Interviewer: The target is an F-box domain-containing protein from Mesangiospermae, possibly a single domain of it: MEECSKNICWEDLQRDALGIIFCKLSLQEILSVVPGVCKPWSEVVSGSYCWQDTDIQEWSQQSTTDQITSMVHMLLARSAGSCRRLSVSRLPNDSLFAFIADHAKSLETLEIPRSEISDSIVEDVAQRLSKVTFLDVSRCTKIGARALEAFGKNCKCLVRLRRVMHPMDLVGKVCHNDEAHAIACNMPKLCHLDLGYMFITTKAVFEIAFKCHDLKLLDMRCCWDVDDNLLREKFAGLKILGPRVYCRS

The starting design is a 64-residue minibinder: MTKKEQAFEIVKKNIKRLVSKGVSLEEAIKEVLEYTEKYINDYDSEEIEFREYRNNRIYELEQL

A model of the two together, with the target as the first chain:
């Protein structure tokens, strides 16, 4: 009896199931333990299923810039263009960001907090990230309104933006109203916006809430310049968090 | 002026802003410090230096 085609079909189905299981494991387990178990498991980890949803945030916070670069190159090579979600902190330069844009054109979620990317590289490559619906550029200190405009114009399905800052990032900065304006003008489909520790005014937030008609949640905790009373009154259907971190009853 | 020193002045400014809106000084300090700490990277030397600088100068915040 010729079992070759039946065995290939069963092995292919088992590989899909293994890929789903392996996506739940830690980075160390996937890279160090799983390949050593058996040849079929090693083949699944080398394939694309495990890398469609890749979250290495915690690992990247502890890693050197050379390690981050090597890992992103390896993960995107394994995903073979099928990566839907990439979450990594501390991209060290524009070159690695451009590499991501070139090799992950199916991305829907891109979270790159604390990355050393420039307005210029975002303007150059954002059109390659057109499928992104959730973007996190928190604490990316080399970008501003230009990059946000470029993301908005090129990522037309963007529904969630996270742009949360920190006092260390604000040294020398006097105002983020230009960033708020770029968001309001270029991201009309936003449903969820996180703006922590931004130096923005009440008027700038009004512009966002007015122009982003689909906005359901605005998290502006630690945007201490904002007077939220009028905002809550004017936009009663919008859930607003902040400026105060804690609600008082 | 170092980066950590300038960031600490931003913390003081934010506390003063809350106090000007009627928040007690004690509550303003707690709120600003807690949320500021939430996003510090424990593996980043500059952020660790800022945390240490701030912790050694809590008394300055209490004088605002």
């Amino acid at each position: 009896m010729e079992e070759c085609s039946k065995n290939i079909c069963w092995e292919d189905l088992q590989r899909d199931a293994l890929g789903i299981i392996f996506c739940k494991l830690s980075l160390q387990e996937i890279l160090s333990v799983v390949p050593g178990v058996c040849k079929p498991w090693s083949e699944v980890v080398s394939g694309s299923y495990c890398w469609q949803d890749t979250d290495i945030q915690e690992w990247s916070q502890q890693s050197t810039t050379d390690q981050i670069t090597s890992m992103v190159h390896m993960l995107l090579a394994r995903s073979a263009g099928s990566c839907r979600r990439l979450s990594v902190s501390r991209l060290p330069n524009d070159s690695l960001f451009a590499f991501i844009a070139d090799h992950a054109k199916s991305l829907e979620t891109l979270e790159i907090p604390r990355s050393e990317i420039s307005d210029s590289i975002v303007e150059d490559v954002a059109q390659r990230l057109s499928k992104v619906t959730f973007l996190d550029v928190s604490r990316c200190t080399k970008i501003g309104a230009r990059a946000l405009e470029a993301f908005g114009k090129n990522c037309k399905c963007l529904v969630r933006l996270r742009r949360v800052m920190h006092p260390m990032d604000l040294v020398g900065k006097v105002c983020h109203n230009d960033e708020a304006h770029a968001i309001a003008c270029n991201m009309p489909k936003l449903c969820h916006l996180d703006l922590g520790y931004m130096f923005i005014t009440t008027k700038a937030v009004f512009e966002i809430a007015f122009k982003c008609h689909d906005l359901k949640l605005l998290d502006m905790r630690c945007c201490w310049d904002v007077d939220d009373n009028l905002l809550r009154e004017k936009f009663a259907g919008l859930k607003i968090l902040g400026p105060r971190v804690y609600c008082r009853s | 002026m170092t980066k950590k020193e300038q960031a600490f002045e931003i913390v003081k400014k934010n506390i003063k802003r809350l106090v000007s809106k009627g928040v007690s000084l004690e509550e303003a300090i707690k709120e600003v410090l807690e949320y500021t700490e939430k996003y510090i990277n424990d593996y980043d030397s500059e952020e660790i230096e800022f945390r240490e600088y701030r912790n050694n100068r809590i008394y300055e915040l209490e004088q605002l």

Where do they meet?

Designer: Binder helix 1 lies against target P167, M168, V171 and W224. Helix 2 covers target H166, Y197 and the stretch from R244 to Y246, while the following loop and helix 3 reach the target arginines R114 and R139. All these structures and binding effects come from computation, not measurement.

Interviewer: What happens with E31Y and T36L?

Designer: Computed binding goes down, so the starting design remains the baseline. Binder E31 forms a salt bridge with target R244, and binder T36 hydrogen-bonds to target Y197. Losing that charge and hydroxyl could hurt, but the mutant cannot be placed reliably enough to tell.

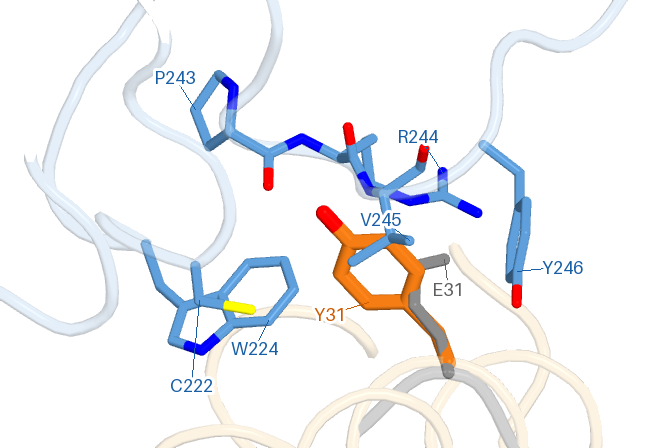
E31Y is overlaid on the earlier pose near target W224, R244 and V245, with the old side chain gray, the new one orange and target residues blue. These views use one predicted model apiece and draw its polar contacts as dashes; the description keeps to bonds found in a majority of the models.

Interviewer: And N41D with Q63R?

Designer: The pair is predicted to be neutral and is not kept. In the binder loop, D41 still rests against target R114 and adds a salt bridge, with no evident net gain. Position 63, on helix 3, has no lasting target contact either way.

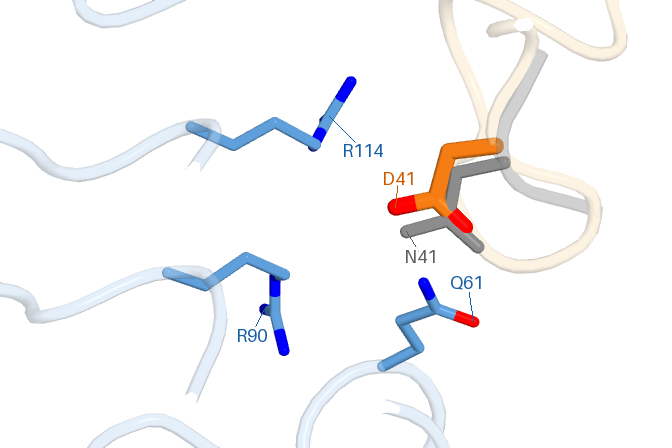
N41D is shown with target Q61, R90 and R114.

Interviewer: What about Y35F and E47D?

Designer: Computed binding goes up, and this design becomes the baseline. On helix 2, F35 keeps the tyrosine's contacts with target Y197, R221, C222 and V245 and adds G196, suggesting that the hydroxyl is dispensable. On helix 3, the shorter D47 bridges to target R139 but no longer to R114. Either mutation could supply the gain.

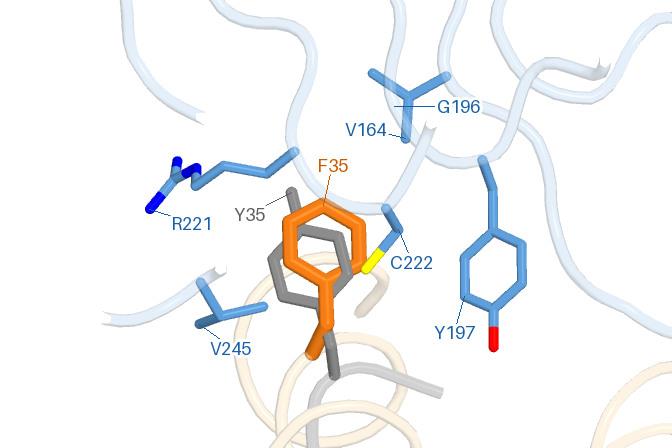
Y35F is shown among target G196, Y197, R221 and C222.

Interviewer: How do A7I and F35I fare?

Designer: They are predicted to be strongly deleterious. On helix 1, the bulkier I7 keeps target M168 but loses P167. Binder I35 gives up target G196 and R221 while picking up W224. A branched side chain may fit poorly in place of either a small methyl group or a flat ring.

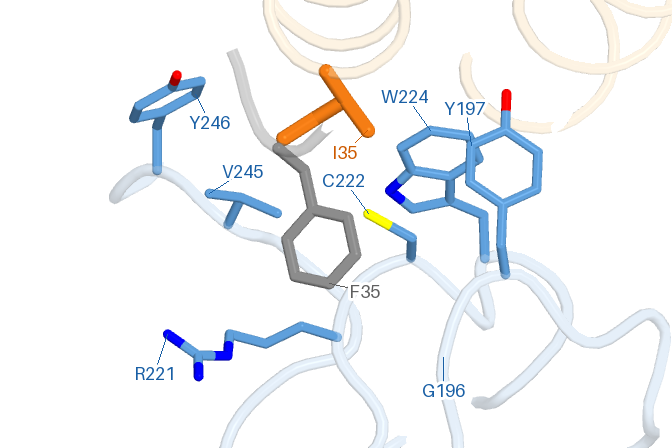
F35I is shown with target G196, Y197, R221 and W224.

Interviewer: What does R17H do alongside N41D?

Designer: This design is predicted to be beneficial, and both mutations join the baseline. On helix 1, H17 stays against target W224, trading arginine's salt bridge with target D225 for a hydrogen bond to the W224 backbone. Binder D41 again pairs with target R114. The earlier neutral design containing N41D points toward histidine as the cause, although the background differs.

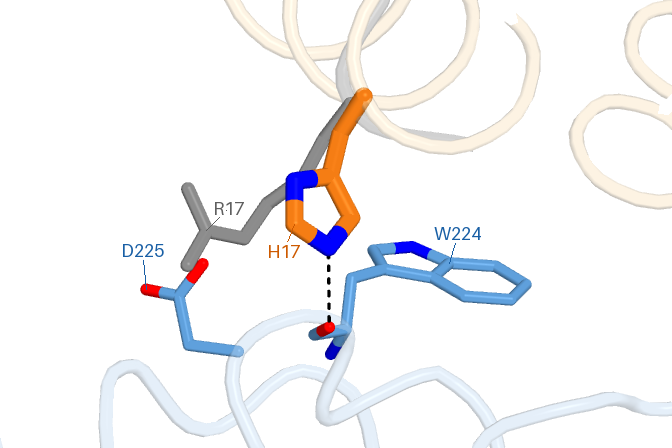
R17H is shown beside target W224 and D225.

Interviewer: What about T36L with Y39Q?

Designer: Computed binding drops. Binder L36 still touches target P167 and Y197, but its backbone hydrogen bond to target H166 disappears. Binder Q39 keeps the backbone bond to target R139 and touches H166, while losing tyrosine's hydrogen bond to target R162 and contact with V164. Either loss on helix 2 might matter.

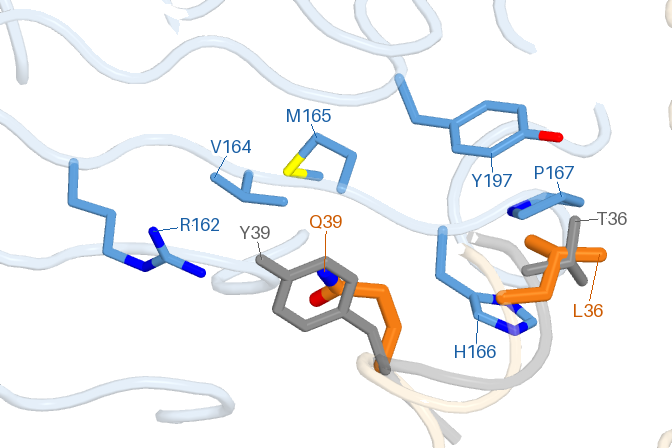
Y39Q and T36L are shown with target R162, V164, H166 and Y197.

Interviewer: And L18P plus D47E?

Designer: Computed binding goes down sharply. Binder L18 leans on target W224, whereas P18 makes no stable contact. Proline also lacks the amide hydrogen a helix needs, so it probably distorts helix 1. Binder E47 bridges only to target R139, where this baseline's aspartate also reaches R114, and that may contribute.

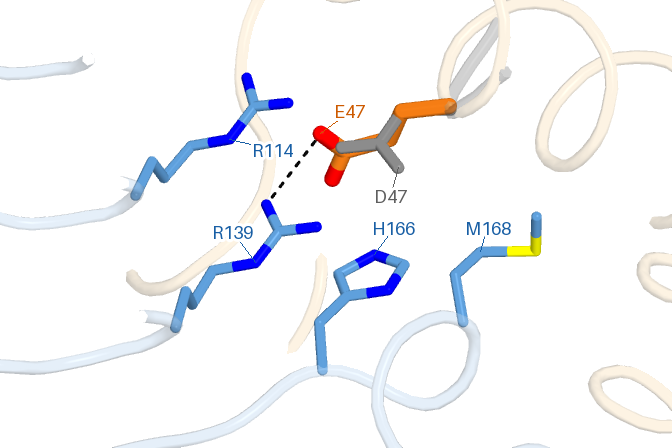
D47E is shown near target R114 and R139.

Interviewer: How about K4A and I40M?

Designer: Together they are predicted to be deleterious. Binder position 4 only grazes target M168 with either side chain, and loop position 40 keeps its contact with target H166. The contacts do not explain the decline.

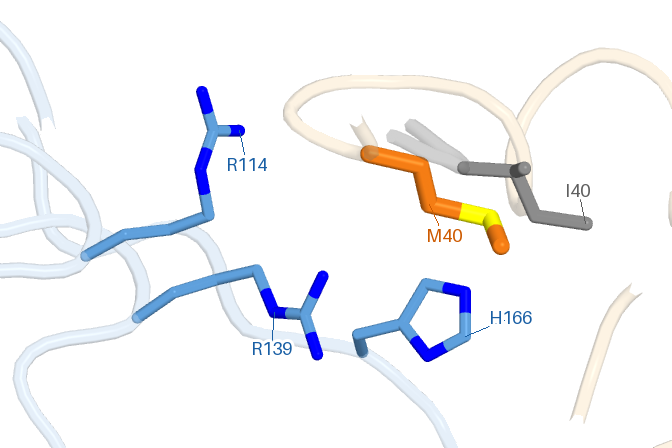
I40M is shown with target R114, R139 and H166.

Interviewer: What comes of Y43F with E46Q?

Designer: Computed binding falls. In the binder loop, Y43 touches target Q61 and Q62, but F43 retains only Q62. Tyrosine's hydroxyl may suit these polar neighbors, though its effect is not isolated. Position 46, on helix 3, just brushes target M168 before and after. Elsewhere, binder T36 loses its backbone bond to target H166.

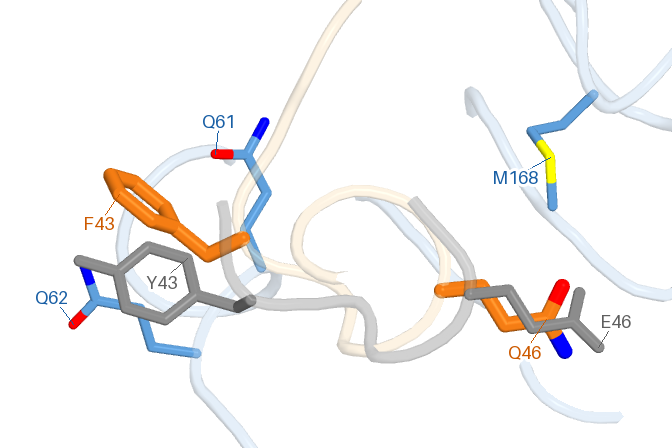
Y43F and E46Q are shown with target Q61, Q62 and M168.

Interviewer: And K13M with E31Q?

Designer: Computed binding goes up substantially, making this the baseline. On helix 1, K13 has no persistent contact, while M13 settles against target W224, plausibly because its flexible, nonpolar side chain suits the indole ring. Binder Q31 keeps the hydrogen bond to the target V245 backbone but sheds glutamate's packing and its salt bridge with target R244. Binder I10 also gains target P167, Y197 and W224. The interface seems to resettle, and neither mutation can take sole credit.

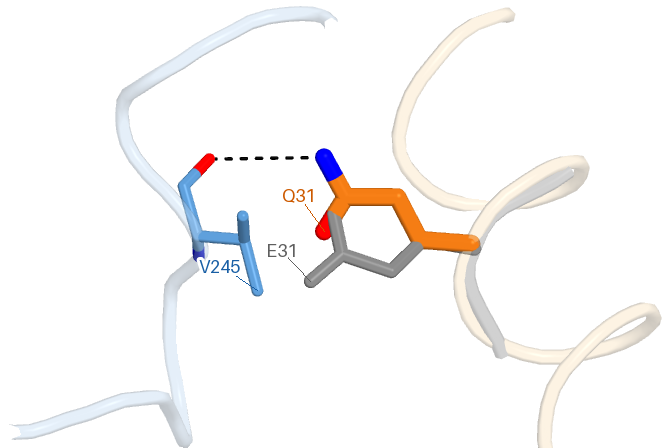
E31Q is shown beside target V245, with the old binder overlaid on the new pose.

Interviewer: What do V11I and D42P do?

Designer: They are predicted to be highly deleterious. On helix 1, I11 touches target P167 as valine does, and loop position 42 has no regular target contact in either form. However, binder I10 and M13 both lose target W224. Extra bulk or a stiffer loop may displace helix 1.

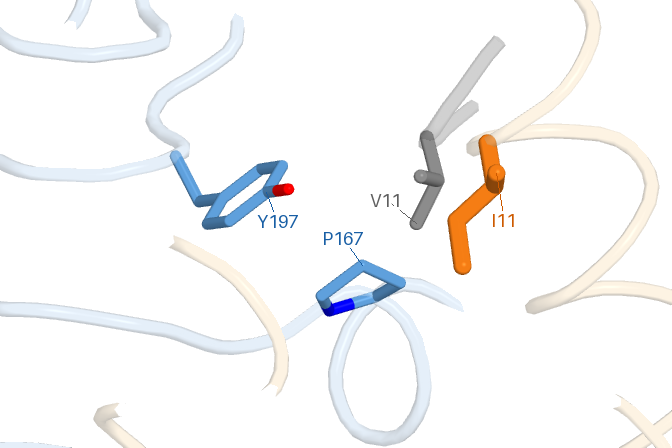
V11I is shown near target P167 and Y197.

Interviewer: What about E37D and Y39N?

Designer: Computed binding is essentially unchanged, so the baseline stays. Neither acid at binder position 37 engages the target. Binder N39 keeps the backbone bond to target R139 and exchanges contact with target V164 for a hydrogen bond to R162, perhaps an even trade.

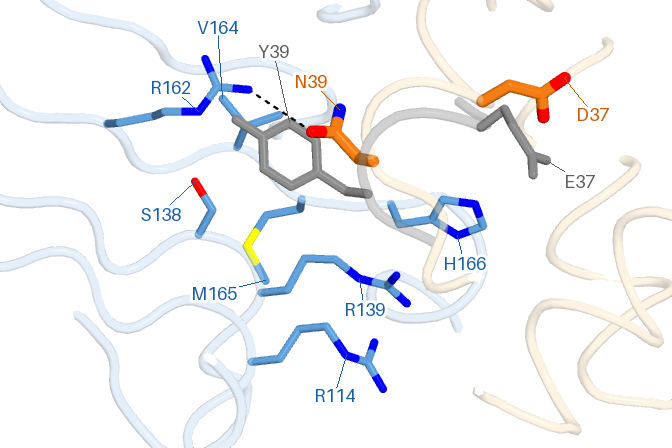
Y39N and E37D are shown with target R139, R162 and V164.

Interviewer: Suppose Y39N comes with V11I instead?

Designer: Then computed binding goes down. Binder I11 still meets target P167, while binder N39 keeps its bond to target R139 but loses V164 without gaining R162. Both designs containing V11I decline, which suggests that the extra methylene fits poorly.

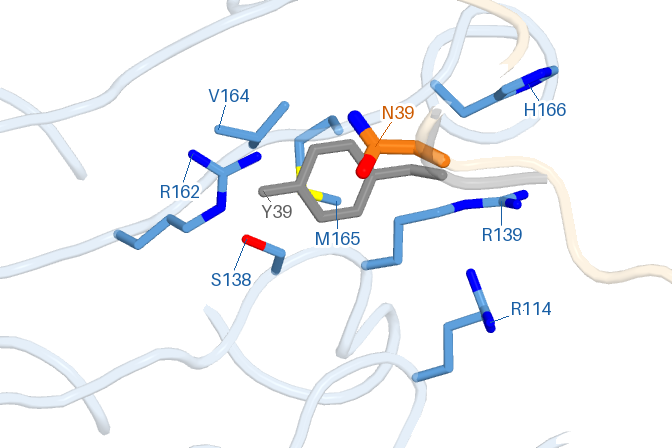
Y39N is shown among target R139, R162, V164 and H166.

Interviewer: And Y39N with F8Q?

Designer: That combination is predicted to be severely deleterious. No dependable bound arrangement emerges, so the new contacts are unknown. Binder F8 has no steady partner on the target, but since Y39N is tolerated alongside E37D, I suspect this helix 1 phenylalanine supports the binder's own fold.

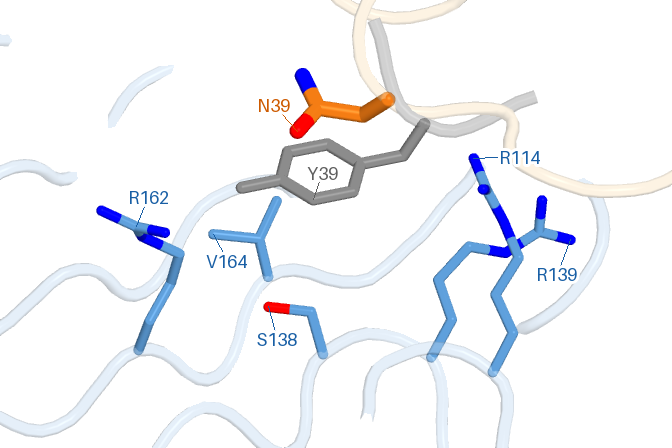
Y39N is overlaid on the earlier pose near target R139, R162 and V164.

Interviewer: How do A7I and F50L fare?

Designer: Computed binding falls steeply. In the baseline, binder A7 sits against target P167 and M168, and F50, on binder helix 3, against target H166 and M168. The mutant's placement is too uncertain to read. Crowding at position 7 would fit both designs containing A7I, though losing the ring at 50 may also matter.

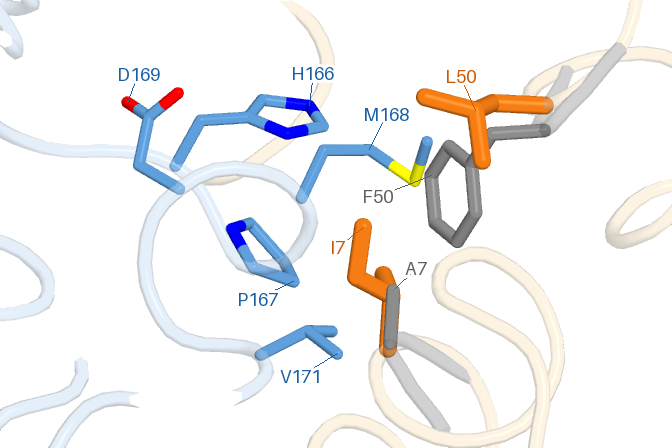
A7I and F50L are overlaid on the earlier pose near target H166, P167 and M168.

Interviewer: Which design comes out best overall?

Designer: The one carrying K13M, R17H, E31Q, Y35F, N41D and E47D. Its computed binding is far above the starting design's, and its interface is confidently predicted. Its sequence is: MTKKEQAFEIVKMNIKHLVSKGVSLEEAIKQVLEFTEKYIDDYDSEDIEFREYRNNRIYELEQL

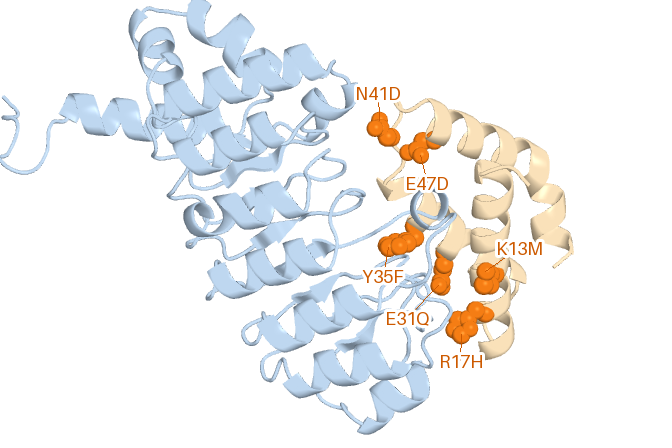
The final complex shows the target in pale blue and the binder in pale orange, with side chains that differ from the start as orange spheres.

Interviewer: So what does this target want from a binder?

Designer: The predictions favor nonpolar I10 and M13 against target W224, with H17 hydrogen-bonding to the nearby target backbone. They favor compact A7 and V11 by target P167, aromatic F35 against target Y197 and C222, and aromatic F50 over target H166 and M168.

Among polar contacts, the favored design has Q31, T36 and Y39 bonding to target V245, H166 and R139, respectively. Its Y43 lies by target Q61 and Q62, while its acidic D41 and D47 pair with target R90 and R139.

Because the mutations come in pairs, single-position lessons remain inferences. With that caution, the predictions argue against isoleucine at binder positions 7, 11 or 35, leucine at 36, proline at 18 or 42, and removing the rings at 8 or 50.